The target is a GntR family transcriptional regulator from Clostridium.

Target sequence: MLRVDPRSSTPIYKQIEFRIKELILKGALKSGEKLPSVREMAVLLTINPNTISKAYGNLEREGIIETLRGKGTFITANYKGSVDEKKMEYIREVLKTIILEASYSGIDKEEFINIVKQIFSEIRSEKV

Starting nanobody, numbered sequentially along its chain: EVQLVESGGGLVQAGGSLRLSCVASGILVRLNIMAWYRQPPGNERDWVATINGDKLLYADSVKGRFTVSRDNAKNTLYLQMNSLEPEDTATYYCWDVSNWIWGQGTLVTVSS

The predicted pose of the binder on its target:
């Protein structure tokens, strides 16, 4: 769901980046689809356009969106995520940290795996 | 599955009024950011109005003439269009911005 929480410790522009990536992963926002302009998105979400501009800039640097001069901003056609060794190592280290935190809090392996399954279901737009 | 079904479009004379409806299923209109867009013949879709909680926002070209509202009991979004002009001729779309889901659209034709 594309929403922002101004009271979150996560900066608003990062929340926007995350929500757009989530919409892409769900298939709601498709490859080659045109995004609202920075100004339009700022109106839709009722936030400062500089915040949208920062989020779009970061997404473009990651290759997730692209701006075609005179035509607008689009989800990159044929986007495919690639995982190199450095990215895999980063993912593993973050995951180890999360698993240690969960274990210390009394969440066992089965509970943790169920949480992961639930998160995948939420991202894939499972019907309520 | 989320579905948005627009209705209420048609032919109207300049200066007239129309009320568009967007009936939603699979979501609650009151919980989502909802918008109206329009696509004039041969042109790109243009933003018309947004309802986000208590905030109502309008494009300059429709301020004072159009009003967006919702009926939570009927789970329906409305666009009241008054003082219609030929330039308002377009297919009007309801959009669930939160879930990125569009309706099929309803055609409004304003004759001079």
């Amino acid at each position: 769901m594309l929403r922002v929480d101004p009271r979150s410790s996560t900066p608003i522009y990062k929340q926007i980046e995350f929500r757009i990536k989530e919409l892409i992963l769900k298939g709601a926002l498709k490859s080659g689809e045109k995004l609202p302009s920075v100004r339009e998105m700022a109106v839709l979400l009722t936030i400062n356009p500089n915040t949208i501009s920062k989020a779009y800039g970061n997404l473009e640097r990651e290759g997730i969106i692209e701006t075609l001069r005179g035509k607008g901003t689009f989800i990159t056609a044929n986007y495919k995520g690639s995982v190199d060794e450095k990215k895999m190592e980063y993912i593993r280290e973050v995951l180890k940290t999360i698993i240690l935190e969960a274990s210390y809090s009394g969440i066992d392996k089965e509970e943790f795996i169920n949480i992961v399954k639930q998160i995948f279901s939420e991202i894939r737009s499972e019907k309520v | 599955e989320v579905q948005l079904v627009e209705s209420g479009g048609g032919l109207v004379q300049a200066g007239g009024s129309l009320r568009l409806s967007c009936v939603a299923s699979g979501i609650l209109v009151r919980l989502n950011i909802m918008a109206w867009y329009r696509q004039p013949p041969g042109n790109e879709r243009d933003w018309v109005a947004t309802i986000n909680g208590d905030k109502l926002l309008y494009a300059d070209s429709v301020k004072g003439r159009f009003t967006v509202s919702r009926d939570n009991a009927k789970n329906t979004l409305y666009l009241q269009m008054n003082s219609l002009e030929p330039e308002d001729t377009a297919t009007y779309y309801c959009w669930d911005v939160s879930n990125w889901i569009w309706g099929q659209g309803t055609l409004v034709t304003v004759s001079s």

All structures and effects on binding described here come from a prediction model, and none has been measured in the laboratory.

In CDR2 of the nanobody, Leu57 rests against the target's Val43. What happens when the first candidate changes leucine 57 to serine?

Prediction: Binding is unchanged, and the starting design remains the parent sequence, the best so far. Ser57 only grazes Val43, while the binder's Tyr37 gains a hydrogen bond and packing with target Glu40. Either the leucine contact is worth little or the new contacts offset its loss.

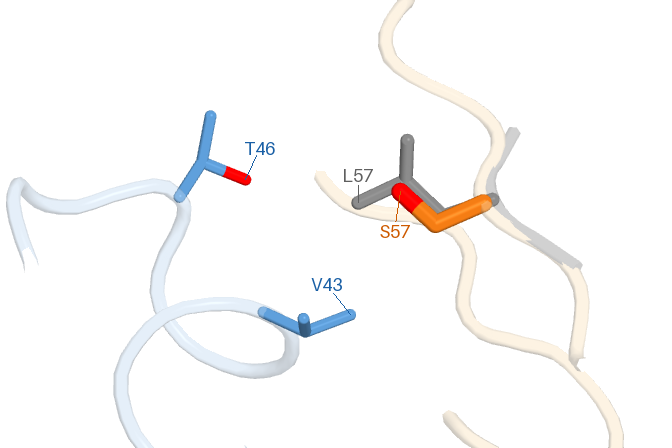
Leucine 57 to serine near target Val43 and Thr46, with the old side chain gray, the new one orange and the target's residues blue. In every panel, a dashed line is a polar contact in that particular model; the text follows the consensus of the predictions, so the two can differ.

The backbone of the binder's Leu31, in CDR1, forms a hydrogen bond with target Arg3. How does leucine 31 to asparagine fare?

Prediction: The substitution is predicted to be advantageous, and this candidate becomes the parent sequence. Asn31 makes no consistent contact with the target in this model, so the contacts do not explain the gain. A polar side chain may simply suit this position better than a greasy one.

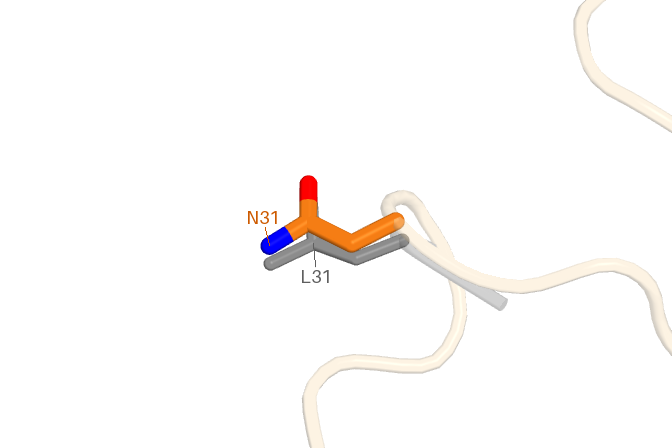
Leucine 31 to asparagine, with no target residue close enough to be drawn.

Thr50 in CDR2 sits against Leu44, on a helix of the target. What is the effect of threonine 50 to phenylalanine?

Prediction: Predicted affinity is lower, and the parent sequence stays. Phe50 touches both Val43 and Leu44, but the binder's Ile33 loses target Leu45 and its Trp47 loses Val43. The binder's Asn52 also trades its hydrogen bond to Thr46 for one to the Leu44 backbone. The bulky ring probably makes its own contacts by pushing its neighbors away from the helix.

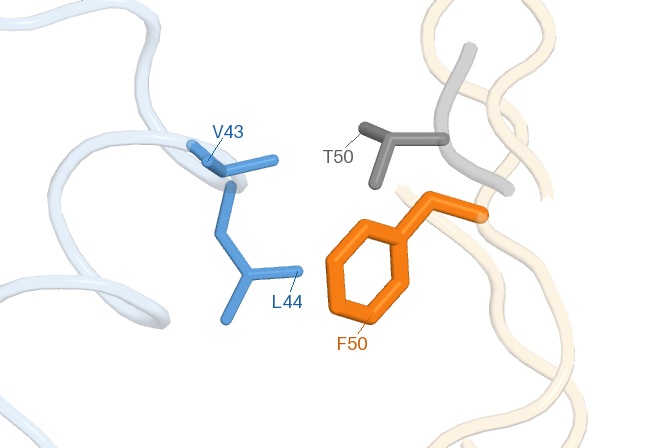
Threonine 50 to phenylalanine, beside target Val43 and Leu44.

Also in CDR2, Lys55 lies against the target's loop residue Thr46. What follows from lysine 55 to tyrosine?

Prediction: The substitution is predicted to be tolerated, without displacing the parent sequence. Tyr55 meets Thr46 just as the lysine does. Since a flexible, charged side chain and an aromatic one serve about equally, this contact seems to depend little on charge or exact shape.

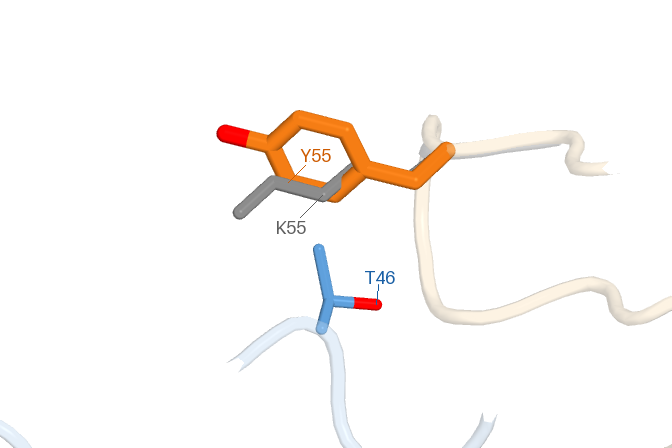
Lysine 55 to tyrosine, beside target Thr46.

The binder's Ile33, in CDR1, makes a hydrophobic contact with target Leu45. How does the complex respond to isoleucine 33 to phenylalanine?

Prediction: A large loss is predicted, and the candidate is dropped. The model no longer places the nanobody on the target with confidence, so there are no new contacts to interpret. Both side chains are hydrophobic, which suggests a problem of shape: a broad, rigid ring may not fit where the branched isoleucine does.

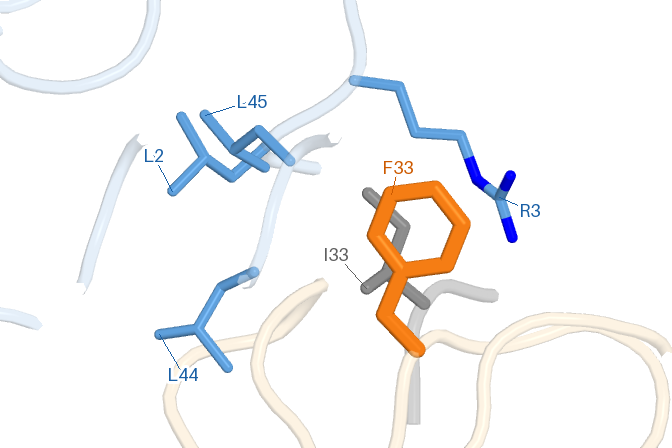
Isoleucine 33 to phenylalanine, with target Leu2, Arg3, Leu44 and Leu45.

Trp100 in CDR3 nestles among the target's Leu2, Leu23, Ala28, Leu29, Leu35, Pro36 and Met41, and forms a hydrogen bond with Glu33. What does tryptophan 100 to glycine do?

Prediction: Predicted binding is greatly reduced, so the parent sequence keeps its tryptophan. No reliable binding arrangement emerges. Glycine has no side chain to fill this hydrophobic pocket or reach Glu33, and the substitution probably removes a principal anchor.

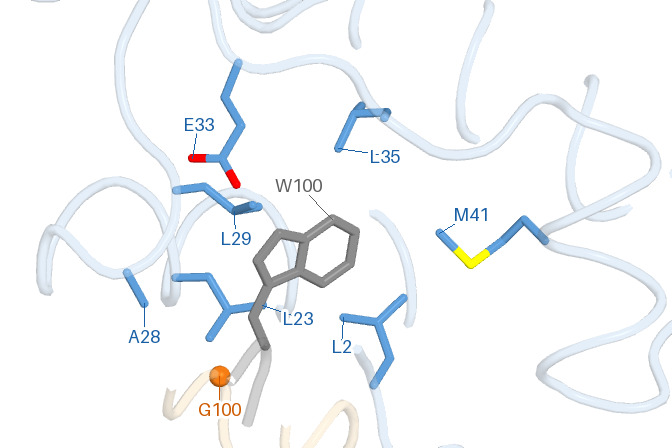
Tryptophan 100 to glycine, amid target Leu2, Leu23, Ala28, Leu29, Glu33, Leu35 and Met41.

Ala35, at the end of the binder's CDR1, only brushes target Leu44. What comes of alanine 35 to leucine?

Prediction: The substitution is predicted to be severely damaging and is not kept. The model cannot settle on a way to dock this candidate. A light contact need not mean spare room, and leucine may collide with Leu44 or crowd the binder's own side chains around it.

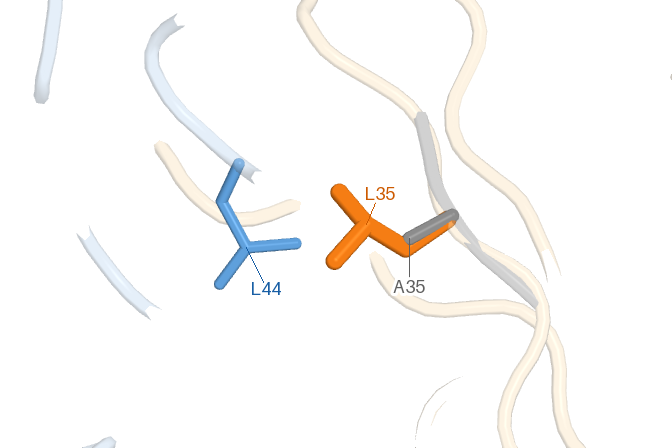
Alanine 35 to leucine near target Leu44, with the variant laid onto the parent sequence's pose.

The next candidate returns to the binder's Trp100, with its hydrophobic pocket and its hydrogen bond to target Glu33. What is the outcome of tryptophan 100 to tyrosine?

Prediction: Predicted affinity is far lower, and the parent sequence stands. The placement of the nanobody again becomes uncertain. Tyrosine is aromatic and can donate a hydrogen bond, but its ring is smaller and its donor sits elsewhere, so it probably cannot both fill the pocket and satisfy Glu33.

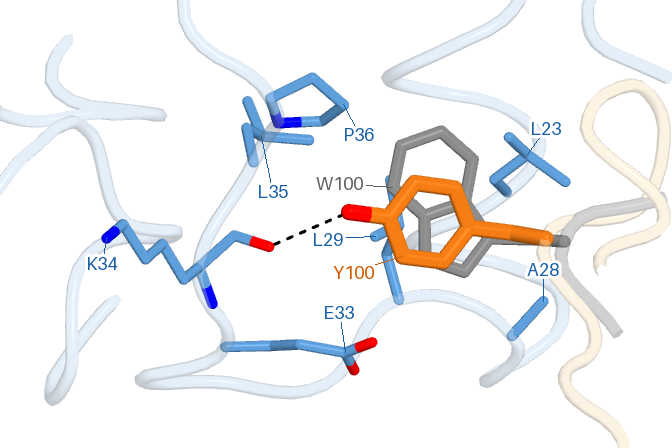
Tryptophan 100 to tyrosine, with target Leu23, Ala28, Leu29, Glu33, Lys34, Leu35 and Pro36.

The parent sequence still has Leu57 against target Val43. How does leucine 57 to isoleucine compare?

Prediction: Predicted binding is unchanged, and the substitution is not carried forward. Ile57 keeps the Val43 contact, as is reasonable for a side chain of the same size and character. The binder's Asn32 gains a hydrogen bond to target Arg3, with no evident benefit overall.

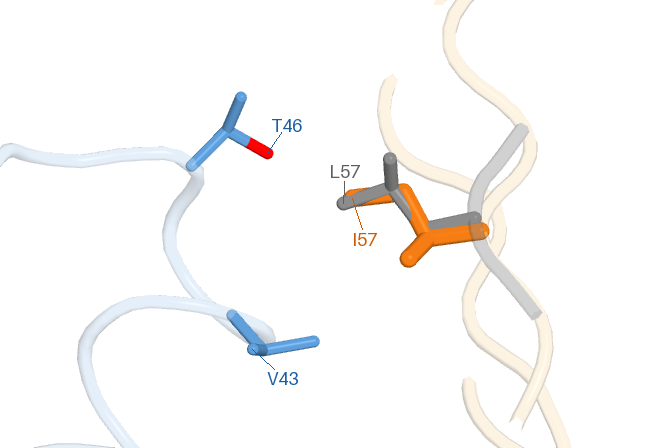
Leucine 57 to isoleucine, near target Val43 and Thr46.

The binder's Thr50 still contacts target Leu44. What results from threonine 50 to serine?

Prediction: This is predicted to improve binding, and the candidate becomes the parent sequence, carrying both Asn31 and Ser50. Serine keeps the hydroxyl, lacks the methyl group and only skims Val43 and Leu44. Together with the phenylalanine result, this suggests that less bulk at position 50 lets the surrounding residues sit more comfortably against the helix.

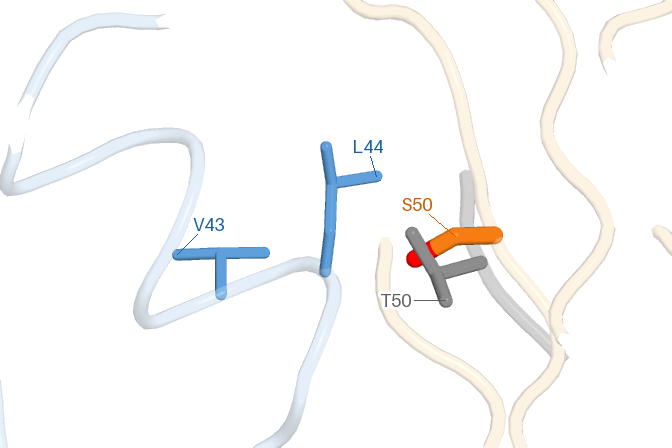
Threonine 50 to serine, beside target Val43 and Leu44.

Asn99 in CDR3 makes only glancing contact with the target's Met1, Leu23 and Ala28. What is expected from asparagine 99 to aspartate?

Prediction: The substitution is predicted to be tolerated, and the parent sequence is retained. Asp99 has the same faint contacts. The side chain probably lies far enough outside the pocket that a negative charge is neither buried nor usefully paired.

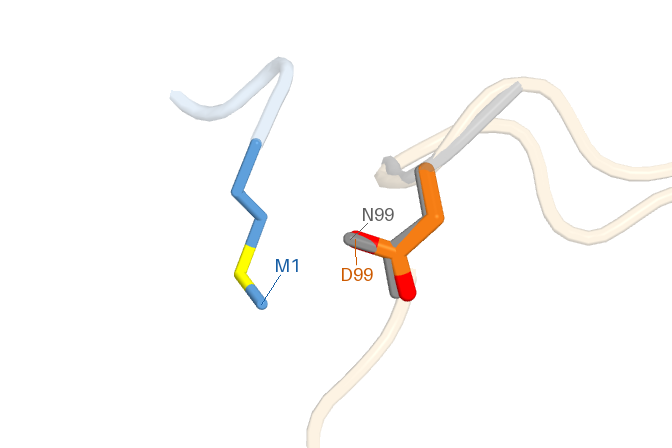
Asparagine 99 to aspartate, near target Met1.

Trp95 in CDR3 lies against the target's Pro36 and Leu44. Where does tryptophan 95 to valine leave the design?

Prediction: It is predicted to impair binding and is set aside. Val95 has no lasting contact with the target, and the binder's Trp100 loses its packing with Leu2, Leu35 and Met41. The large ring at position 95 therefore seems both to cover hydrophobic surface itself and to help seat Trp100.

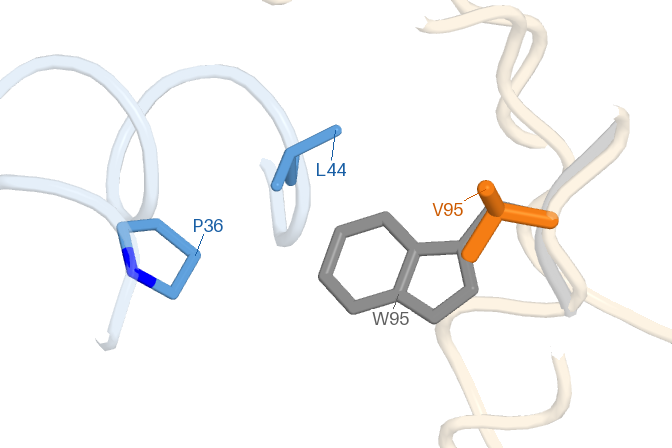
Tryptophan 95 to valine, with target Pro36 and Leu44.

The binder's Trp100 spans the pocket lined by target residues such as Leu23, Leu29 and Met41, and bonds to Glu33. How does tryptophan 100 to leucine perform?

Prediction: The predicted loss is large, and the parent sequence holds. The model finds no trustworthy fit for this candidate. Leucine is hydrophobic, but it is smaller and has no side-chain hydrogen bond donor. With glycine and tyrosine faring as poorly, the pocket appears to need tryptophan's particular combination of size, shape and ring NH.

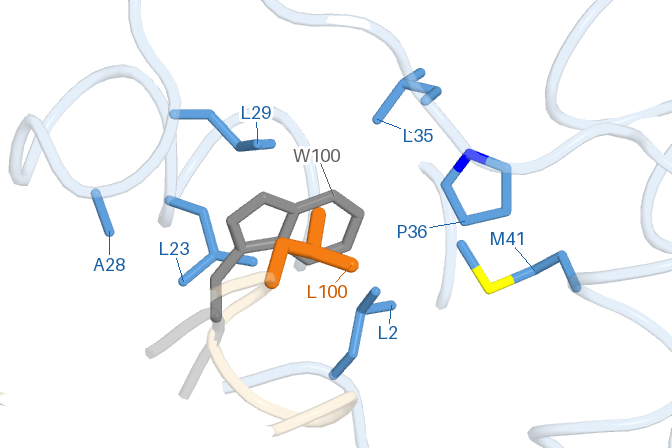
Tryptophan 100 to leucine, amid target Leu2, Leu23, Ala28, Leu29, Leu35, Pro36 and Met41.

Next door, the binder's Asn99 still grazes target Met1, Leu23 and Ala28. What happens with asparagine 99 to valine?

Prediction: Predicted affinity stays about level, so Asn99 remains. Valine touches the same residues just as lightly, although they are nonpolar. Polar, charged and hydrophobic side chains all behave alike here, suggesting that this one contributes little to the interface.

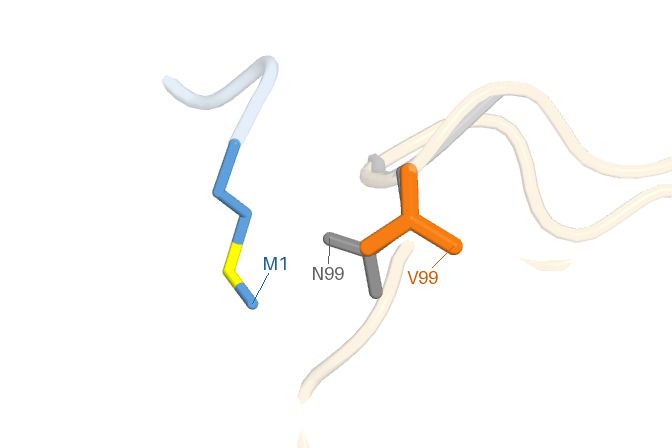
Asparagine 99 to valine, near target Met1.

With Ser50 now in the parent sequence, the binder's Leu57 continues to rest on target Val43. What is the effect of leucine 57 to alanine?

Prediction: Predicted affinity is higher, and Ala57 joins Asn31 and Ser50 in the new parent sequence. Alanine makes only slight contact with Val43, so added packing does not explain the gain. Small size alone is not an explanation either, since serine gives no improvement. A small nonpolar group may suit this spot, although serine is tested alongside Thr50 and the comparison is imperfect.

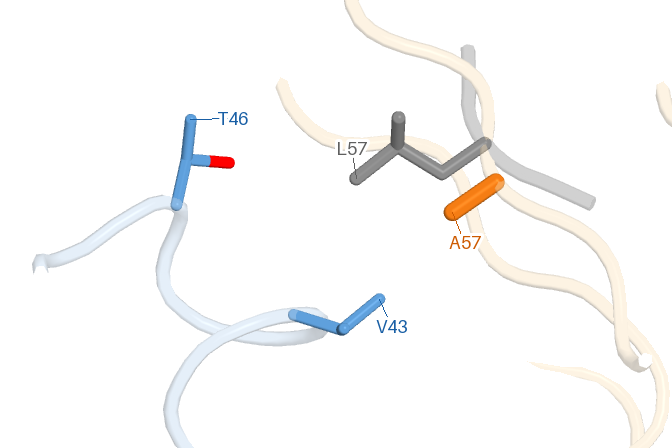
Leucine 57 to alanine, near target Val43 and Thr46.

In this parent sequence, Asn52 of CDR2 forms hydrogen bonds with the target's Thr46 and the backbone of Leu45. What follows from asparagine 52 to serine?

Prediction: Predicted binding is reduced, and the substitution is discarded. Ser52 loses those bonds and merely brushes Leu44 and Thr46. The binder's Tyr37 also loses a hydrogen bond to target Glu40, and its Trp47 loses packing with the same residue. Serine is probably too short to replace the amide, which seems to help align the binder along the helix.

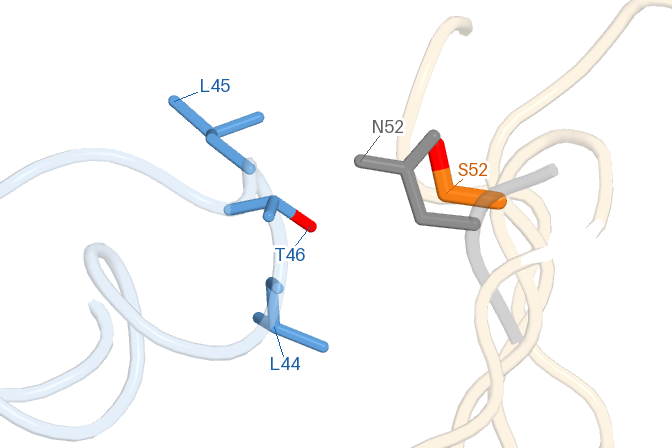
Asparagine 52 to serine, with target Leu44, Leu45 and Thr46.

The best design overall combines leucine 31 to asparagine, threonine 50 to serine and leucine 57 to alanine. Its predicted binding is greatly improved over the starting design, although confidence in the modelled interface is only moderate.

Final sequence: EVQLVESGGGLVQAGGSLRLSCVASGILVRNNIMAWYRQPPGNERDWVASINGDKLAYADSVKGRFTVSRDNAKNTLYLQMNSLEPEDTATYYCWDVSNWIWGQGTLVTVSS

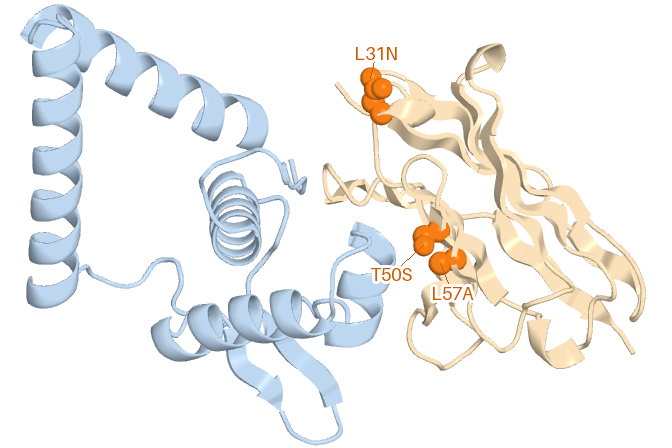
The whole final complex, with the target pale blue, the binder pale orange and the side chains that differ from the start as orange spheres.

For this target, the predictions favor a binder anchored by Trp100, which fills the hydrophobic pocket around target Leu23, Leu29, Leu35 and Met41 and bonds to Glu33. They also favor a large ring at binder position 95 over Pro36 and Leu44, isoleucine at 33 against Leu45, and asparagine at 52 to bond with Thr46 and the Leu45 backbone.

Other contacts in the final model are not tested by substitution. In the binder's framework, Tyr37 bonds to Glu40, Trp47 covers Glu40 and Val43, and Glu44 forms a salt bridge with Lys34. In CDR3, Val97 meets Leu44, while Ser98 touches Met1 and pairs backbones with Leu2.

Facing the target's Val43 and Leu44, the predictions favor small side chains: alanine at 35 and 57, and serine at 50. They prefer asparagine to leucine at 31, whose backbone bonds to Arg3 in the final model, and are indifferent to the substitutions tried at 55 and 99. What they disfavor is added bulk at 33, 35 or 50, a shorter side chain at 52 or 95, and every tested replacement of Trp100.